Client: My target is a STAS domain-containing protein from an unclassified Neptuniibacter, possibly just one domain of it: MMDANSVLAMPEELSIANVTEWQQKLGNYLNSVDSVVLDGAQLSRVDTAALQLLTAFCLKAQNLQKSVEWKNPSDSLVKTACQLGLEKTLSLKND

My starting nanobody, numbered sequentially rather than by an antibody scheme, is: EVQLVESGGGVVQPGGSLRLSCVASRIPLSSSFVAWYRQTPGNQRDWLATIFLLDFTMYADSVKGRFTVSRDNAKNTVYLQMNSLRPEDTALYYCRDLKDDYWGQGTLVTVSS

The predicted pose of the binder on its target:
Amino acid sequence: MMDANSVLAMPEELSIANVTEWQQKLGNYLNSVDSVVLDGAQLSRVDTAALQLLTAFCLKAQNLQKSVEWKNPSDSLVKTACQLGLEKTLSLKND
Amino acid sequence: EVQLVESGGGVVQPGGSLRLSCVASRIPLSSSFVAWYRQTPGNQRDWLATIFLLDFTMYADSVKGRFTVSRDNAKNTVYLQMNSLRPEDTALYYCRDLKDDYWGQGTLVTVSS
């Protein structure tokens, strides 16, 4: 039986406009779960600040030995991560 | 061939300071995210700090306030300034280029009296 809060739904936009809010949300989520699942179905707008926030989050999860998975990573997220060379760090690269 | 080379490790007393350097060849670190890690025997490498674009930096809680990462683009070098060192900071320290996933060979830091 899955906890209703085990998957974190990402917003339509993650950008400089809301990174402070989402830093808090991601931190609270990370502390509340044993493994991270991010749902990117709505996440259509990302910028460099968003990718930096997500990178720091994934690195922190790695230190806590918590896996990171994406459901429905959007084309926009994957494209932006690829442009910055961050696919592997963000768990967006199959291996 | 791309190389990352760490240096600046050594033996230091508790409370001391060291500055580590990570010098890159054949890639510009100014366009990459550069992270520092450390590893003790039998353990995974632990992330410590990353310097991002525009000198934005993030730190693991264990080193925040004691370690500072910085960059000198003219020398293609990233630094880790380590202050208030403790015996538990004893480790092999690596730099990593997150863009292309290159690692250095590591530089040893030993904190003991």
């Amino acid at each position: 039986m899955m906890d209703a809060n085990s998957v974190l739904a990402m917003p339509e936009e993650l950008s400089i406009a809301n990174v402070t809010e989402w830093q808090q949300k991601l931190g609270n989520y990370l502390n509340s779960v044993d493994s991270v699942v991010l749902d990117g179905a709505q996440l259509s707008r990302v910028d460099t600040a968003a990718l930096q926030l997500l990178t720091a989050f994934c690195l922190k999860a790695q230190n806590l030995q918590k896996s990171v998975e994406w459901k429905n990573p959007s084309d926009s997220l994957v494209k932006t991560a690829c442009q910055l060379g961050l696919e592997k760090t963000l768990s967006l690269k199959n291996d | 061939e791309v190389q990352l080379v760490e240096s600046g490790g050594g033996v230091v007393q508790p409370g001391g300071s060291l500055r580590l350097s990570c010098v890159a060849s054949r890639i510009p670190l100014s366009s990459s995210f550069v992270a520092w890690y450390r590893q003790t025997p039998g353990n995974q490498r632990d992330w410590l700090a990353t310097i991002f674009l525009l000198d934005f930096t993030m730190y693991a809680d264990s080193v925040k306030g004691r370690f500072t990462v910085s960059r000198d683009n003219a020398k293609n070098t990233v630094y880790l300034q380590m202050n208030s060192l403790r015996p538990e900071d004893t480790a092999l320290y690596y730099c990593r280029d997150l863009k292309d996933d290159y690692w250095g060979q590591g530089t040893l830091v030993t904190v003991s009296s």

How does it sit?

Consultant: Every structure and outcome here is computed, with no measured affinities behind them. The binder's CDR1 residue Phe33 rests on target Gln52 and Leu86. In CDR2, Phe52 lies against target Gln52 and Thr55, and Met58 against target Ala56. Framework Trp47 covers target Leu59 and makes a backbone hydrogen bond to target Asn63. In CDR3, Asp101 forms a salt bridge with target Lys88, while Arg96 puts a like charge near that lysine.

Client: Take V34I, F52L and M58Y. Binder Val34 has no steady contact, Phe52 touches target Gln52 and Thr55, and Met58 target Ala56. Is this candidate a gain or a loss?

Consultant: A predicted loss, so the start remains the working design. No reliable binding arrangement emerges. Tyrosine may be bulky for the spot over target Ala56, but the edits cannot be separated.

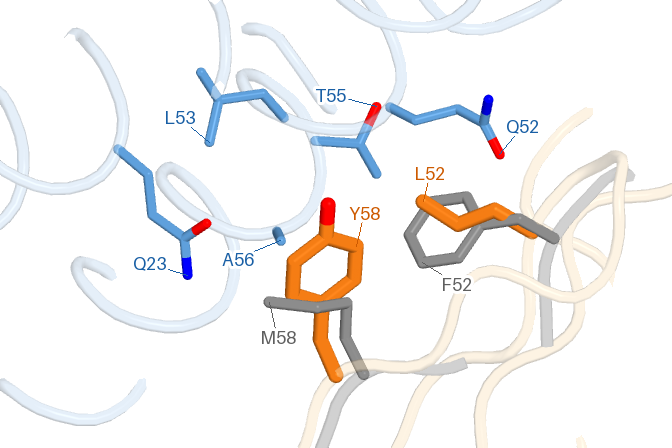
M58Y and F52L near target Gln52, Thr55 and Ala56, with old side chains gray, new ones orange and target residues blue. These views use one predicted model apiece and draw its polar contacts as dashes; the text counts only contacts that most of the models share.

Client: Binder Phe56 only grazes target Gln52. Is F56R harmful or helpful?

Consultant: Helpful, by prediction, and it enters the working design. Arg56 settles against target Gln52, perhaps because a flexible side chain with a polar tip suits that glutamine better than phenylalanine does.

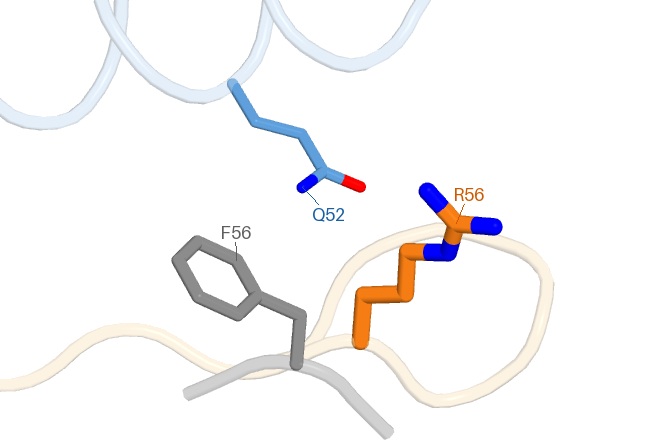
F56R beside target Gln52.

Client: Binder Phe52 meets target Gln52 and Thr55, Arg56 meets Gln52, and Leu98 skims target Thr55, Gly85 and Thr89. Is binding gained or reduced with F52M, R56W and L98I?

Consultant: Sharply reduced in the model, with no dependable pose. Both binder contacts with target Gln52 change together, which may be too much.

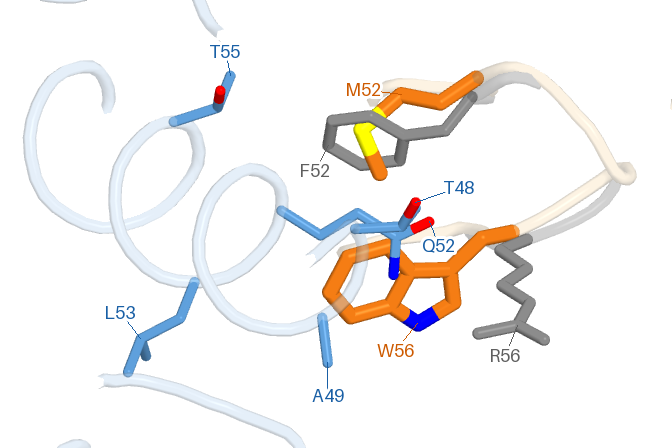
R56W and F52M, overlaid on the earlier pose, near target Gln52 and Thr55.

Client: Binder Phe33 touches target Leu86, Phe52 target Gln52 and Thr55, and Asp101 pairs with target Lys88. Do F33I, F52D and D101Y strengthen the hold?

Consultant: No, predicted binding is much weaker, and the placement is uncertain. Two aromatic contacts and the acid facing target Lys88 go at once; any could matter.

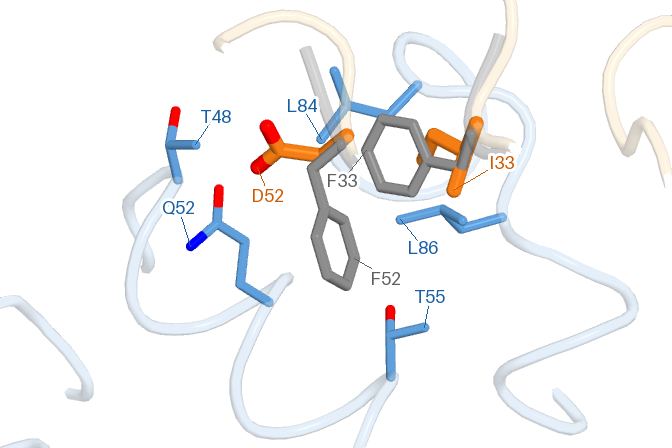
F33I and F52D, overlaid on the earlier pose, near target Gln52, Thr55 and Leu86.

Client: Binder Arg56 lies on target Gln52, Lys99 brushes target Gly85, and Asp101 bridges to target Lys88. Do R56K, K99I and D101E leave binding intact?

Consultant: No, they are expected to impair it badly, and no convincing complex forms. The charges at binder positions 56 and 101 survive, so side-chain shape or the loss of Lys99 may be responsible.

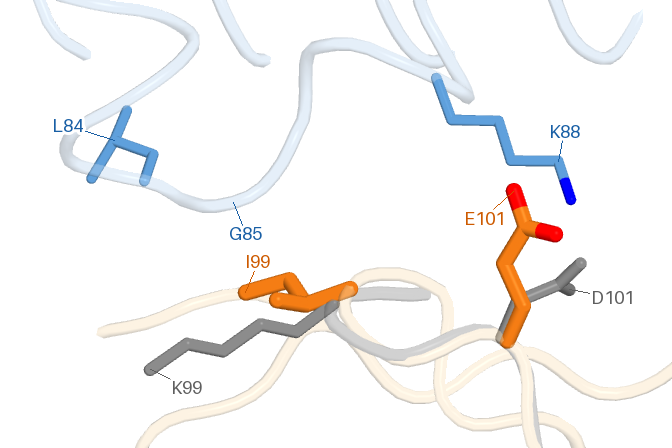
D101E and K99I, overlaid on the earlier pose, near target Gly85 and Lys88.

Client: Binder Ser31 has no steady contact, Phe33 rests on target Leu86, and Met58 on target Gln52 and Ala56. Would S31I, F33H and M58L compromise the hold?

Consultant: Unlikely; it is predicted to tighten, and all three join the working design. His33 keeps the contact with target Leu86 and hydrogen-bonds to the backbone of target Leu84. Binder Leu58 covers target Ala56, Leu98 now meets target Leu86, and Ile31 makes no lasting contact. A ring that both packs and hydrogen-bonds is a plausible benefit, though its share is untested.

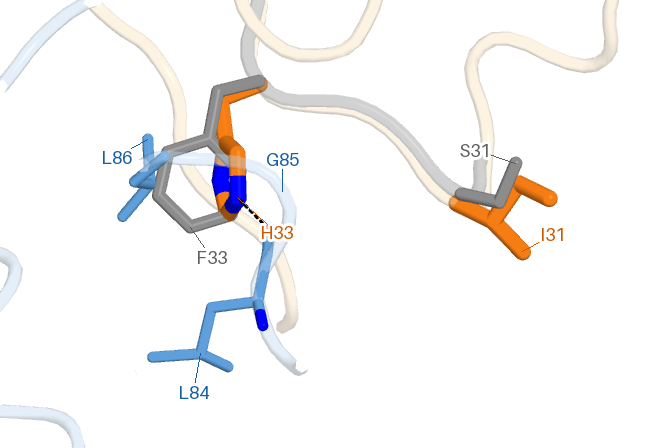
F33H and S31I near target Leu84, Gly85 and Leu86.

Client: Binder Lys99 only just reaches target Gly85. Is K99R a gain or a loss?

Consultant: A wash in the prediction, so Lys99 stays. Arginine lies against target Gly85 and hydrogen-bonds to the backbone of target Leu84, but an exposed hydrogen bond may do little more than replace one to water.

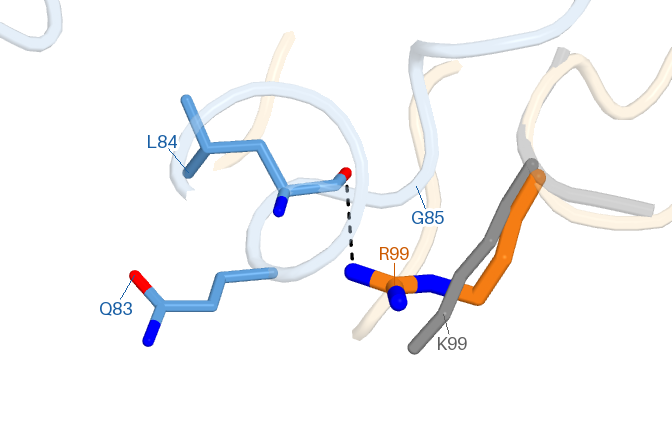
K99R beside target Leu84 and Gly85.

Client: Binder Thr50 grazes target Leu59, Phe52 meets target Gln52 and Thr55, and Leu58 target Ala56. Are T50I, F52I and L58V harmful or helpful?

Consultant: Roughly neutral as computed, so they are not kept. Ile50 packs against target Leu59, and Val58 against target Gln52 and Ala56. However, Ile52 retains only target Gln52, and binder Leu98 leaves target Leu86. Gains and losses may cancel.

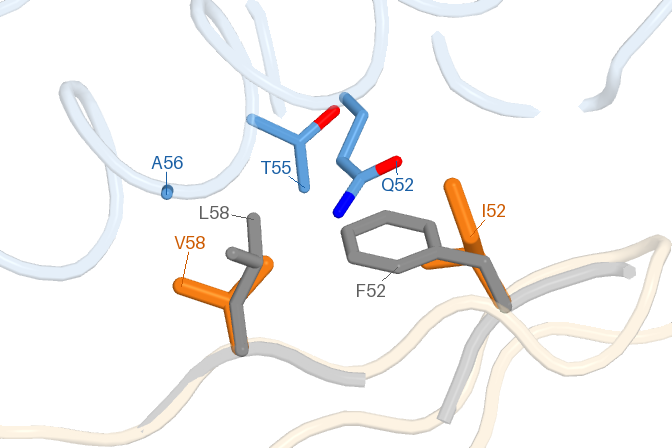
F52I and L58V near target Gln52, Thr55 and Ala56.

Client: Binder Arg96 has no steady contact, and Leu98 sits against target Leu86. Is binding gained or reduced with R96Q and L98S?

Consultant: Greatly reduced, by prediction, with no trustworthy pose. Small, polar serine probably cannot replace a leucine-to-leucine contact, though Arg96 might also support its own loop.

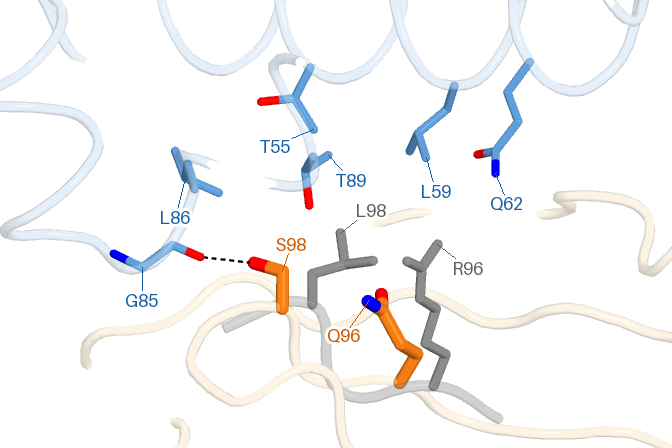
L98S and R96Q near target Leu59, Leu86 and Thr89.

Client: Binder Phe52 touches target Gln52 and Thr55, binder Leu53 brushes that glutamine, and Leu98 meets target Leu86. Do F52Y, L53R and L98I strengthen the hold?

Consultant: No, modelled binding falls steeply and the binder finds no clear position. An added hydroxyl, a new charge or altered branching could each disturb the fit.

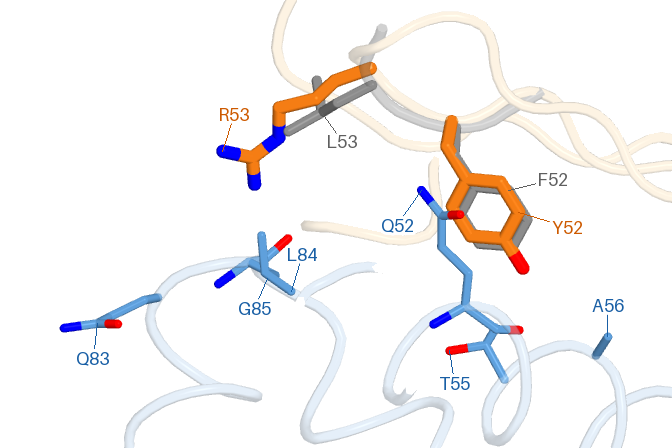
F52Y and L53R, overlaid on the earlier pose, near target Gln52, Thr55 and Leu84.

Client: Does F52M alone, replacing the ring against target Gln52 and Thr55, leave binding intact?

Consultant: No, it is predicted to impair it severely. Met52 keeps both contacts and even reaches target Leu86. Yet binder Gln44 loses its hydrogen bond to the backbone of target Gln62, Leu98 leaves target Leu86, and Asp101 stops packing against target Lys88. The local gain may come with a shift that loosens the wider interface.

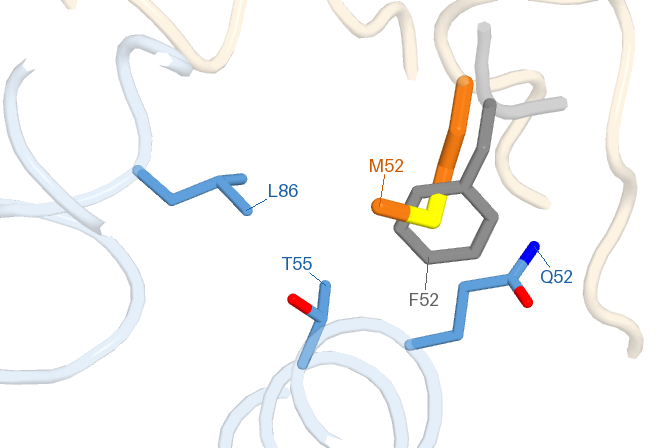
F52M beside target Gln52, Thr55 and Leu86.

Client: Binder Leu98 meets target Leu86, Lys99 skims target Gly85, and Asp101 pairs with target Lys88. Would L98H, K99H and D101Q compromise the hold?

Consultant: Yes, heavily in the prediction, leaving no credible pose. CDR3 gives up both a hydrophobic contact and its salt bridge, which may explain it.

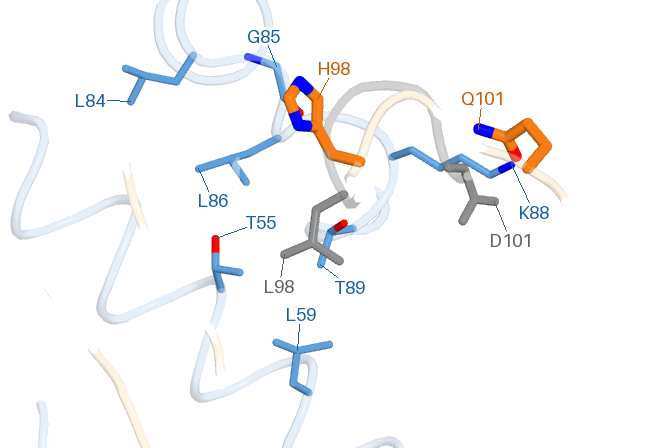
L98H and D101Q, overlaid on the earlier pose, near target Leu86 and Lys88.

Client: Binder Leu29 and Val34 have no steady contacts, while Phe52 lies on target Gln52 and Thr55. Are L29F, V34I and F52M a gain or a loss?

Consultant: A predicted gain, and this becomes the working design. Met52 spans target Gln52, Thr55 and Leu86, and binder Leu58 adds target Thr55, although Leu98 leaves target Leu86 and Asp101 loses its packing and salt bridge with target Lys88. Since F52M alone fares badly, one or both CDR1 edits make the difference. Neither has a steady target contact, so they may reshape the binder around the methionine.

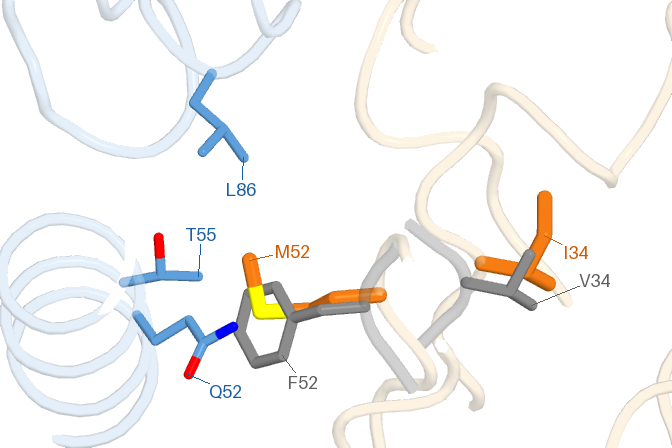
F52M and V34I near target Gln52, Thr55 and Leu86.

Client: Binder His33 engages target Leu84 and Leu86, Leu58 covers target Thr55 and Ala56, and Asp100 grazes target Lys88. Are H33R, L58A and D100E harmful or helpful?

Consultant: Very harmful as modelled, with no settled pose. Arginine may not fit the histidine's place, and alanine probably leaves a gap over the target helix.

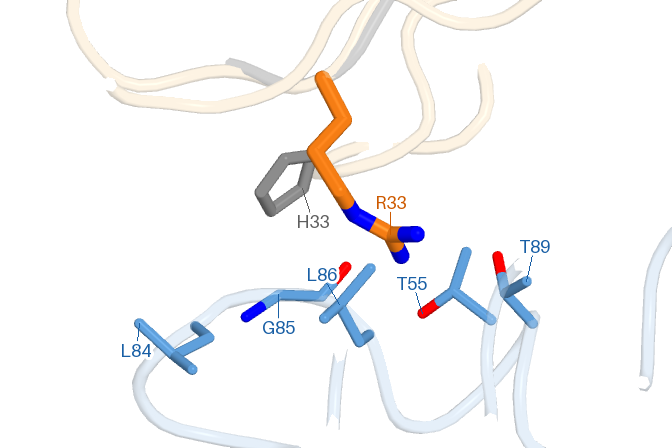
H33R, overlaid on the earlier pose, near target Leu84 and Leu86.

Client: Binder His33 has those same partners, Leu98 brushes target Gly85 and Thr89, and Asp101 just reaches target Lys88. Is binding gained or reduced with H33Y, L98Y and D101E?

Consultant: Much reduced in the prediction, and the complex is poorly defined. Two tyrosines may crowd the target loop around Gly85.

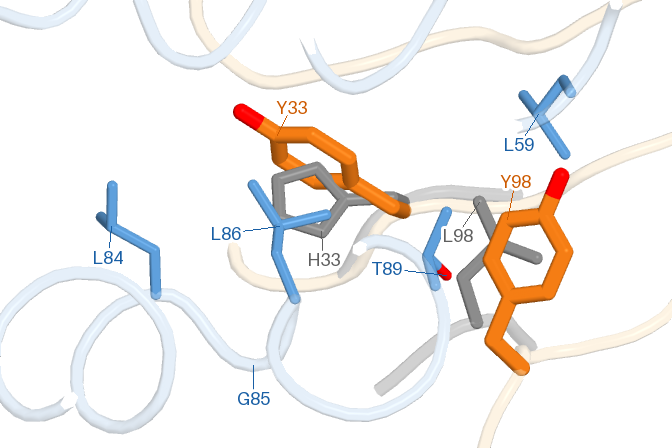
H33Y and L98Y, overlaid on the earlier pose, near target Leu84, Gly85 and Leu86.

Client: Binder Arg56 now packs and hydrogen-bonds with target Gln52, Arg96 grazes target Gln62, and Leu98 target Gly85 and Thr89. Do R56Q, R96L and L98E strengthen the hold?

Consultant: No, computed binding is far weaker, without a reliable pose. Two positive charges go and an acid arrives near a hydrophobic patch, so there are several suspects.

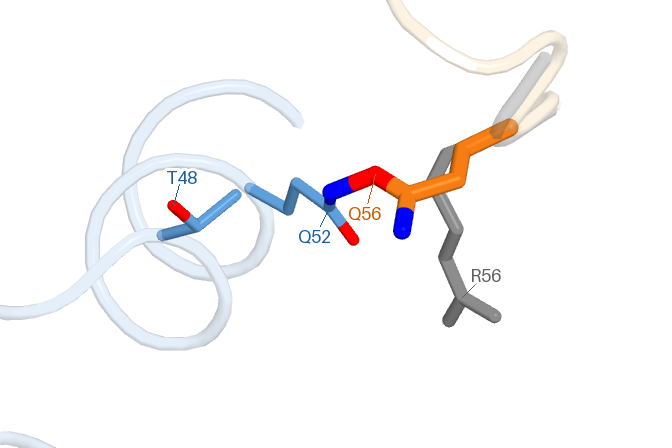
R56Q near target Thr48 and Gln52.

Client: Binder Leu58 covers target Thr55 and Ala56, while Arg96 and Leu98 keep those light touches. Do L58T, R96Q and L98M leave binding intact?

Consultant: No, a large drop is predicted, and no placement is convincing. Threonine offers the helix less hydrophobic surface, though the CDR3 edits could matter as much.

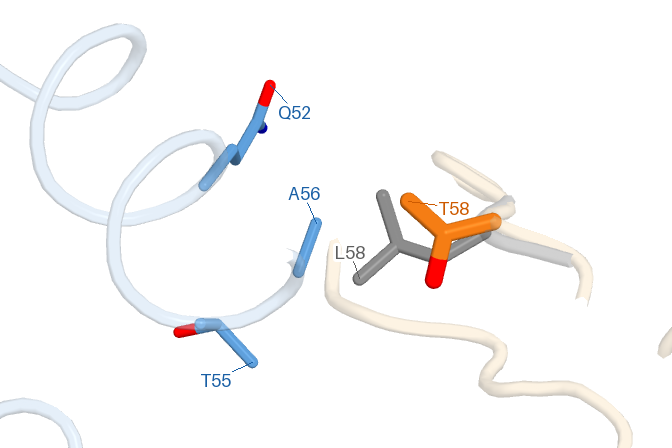
L58T, overlaid on the earlier pose, near target Thr55 and Ala56.

Client: Binder Arg56 packs and hydrogen-bonds with target Gln52, and Asp100 skims target Lys88. Would R56H and D100Q compromise the hold?

Consultant: Unlikely; the modelled hold tightens, and both enter the working design. His56 preserves both interactions with target Gln52. Gln100 has no steady contact, but binder Asp101 regains its packing and salt bridge with target Lys88. Removing the neighbouring acid may help that pairing, though neither edit is tested alone.

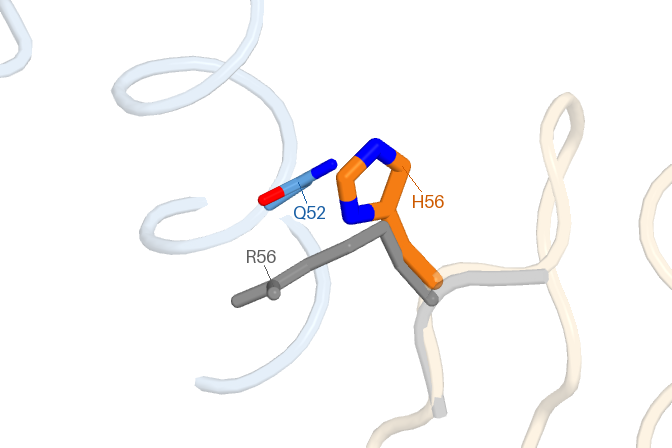
R56H beside target Gln52.

Client: Binder Leu98 brushes target Gly85 and Thr89, and Lys99 now rests on Gly85. Are L98P and K99L a gain or a loss?

Consultant: A large predicted loss, with no dependable pose. Proline restricts the backbone and may distort CDR3, while leucine removes a charge from the loop.

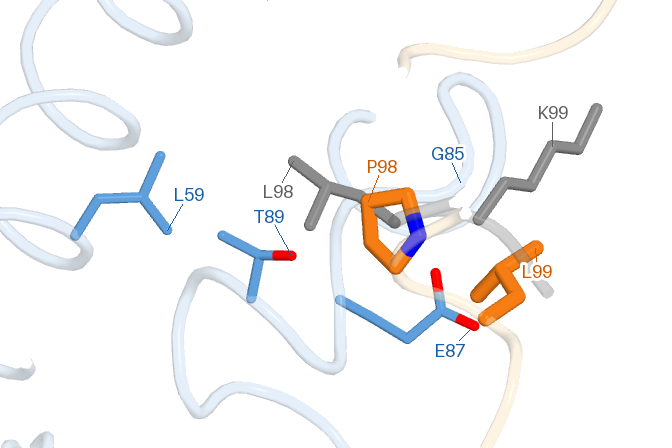
K99L and L98P, overlaid on the earlier pose, near target Gly85, Glu87 and Thr89.

Client: Which design comes out best overall?

Consultant: The one carrying L29F, S31I, F33H, V34I, F52M, F56H, M58L and D100Q. It is predicted to bind far better than the start, with a confidently modelled interface: EVQLVESGGGVVQPGGSLRLSCVASRIPFSISHIAWYRQTPGNQRDWLATIMLLDHTLYADSVKGRFTVSRDNAKNTVYLQMNSLRPEDTALYYCRDLKQDYWGQGTLVTVSS

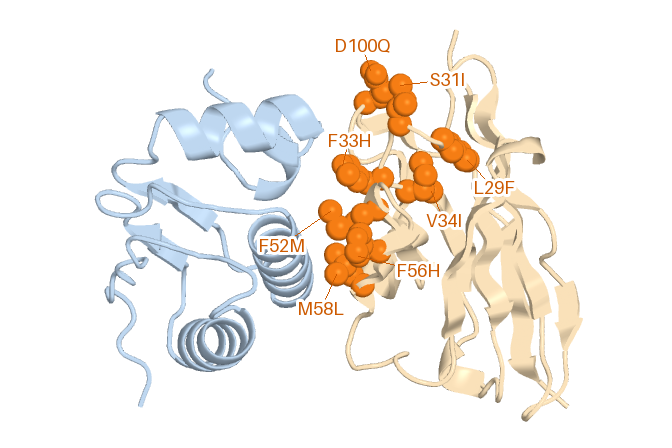
The whole final complex, with the target pale blue, the binder pale orange and side chains that differ from the start as orange spheres.

Client: What does this target want from a binder?

Consultant: The predictions favor flexible or modestly sized hydrophobic side chains over the helix bearing target Thr55 and Ala56, supplied here by binder Met52 and Leu58. That methionine also reaches target Leu86, but is favored only alongside L29F and V34I. Nearby they favor side chains that both pack and hydrogen-bond: binder His56 at target Gln52, and His33 at target Leu86 and the Leu84 backbone. Binder Asp101 supplies an acid for target Lys88, and Lys99 covers target Gly85, where arginine does about as well. The framework contributes too, with Trp47 on target Leu59 and hydrogen bonds from binder Tyr37, Gln44 and Trp47 around target Gln62 and Asn63.

The predictions discourage replacing binder Leu98, Arg96 or Asp101, putting large side chains in place of His33, and choosing alanine or threonine at binder position 58. Those warnings all come from combined edits, so individual blame is uncertain. They also caution against trusting one added contact, since it can leave predicted binding unchanged or come at the expense of the rest of the interface.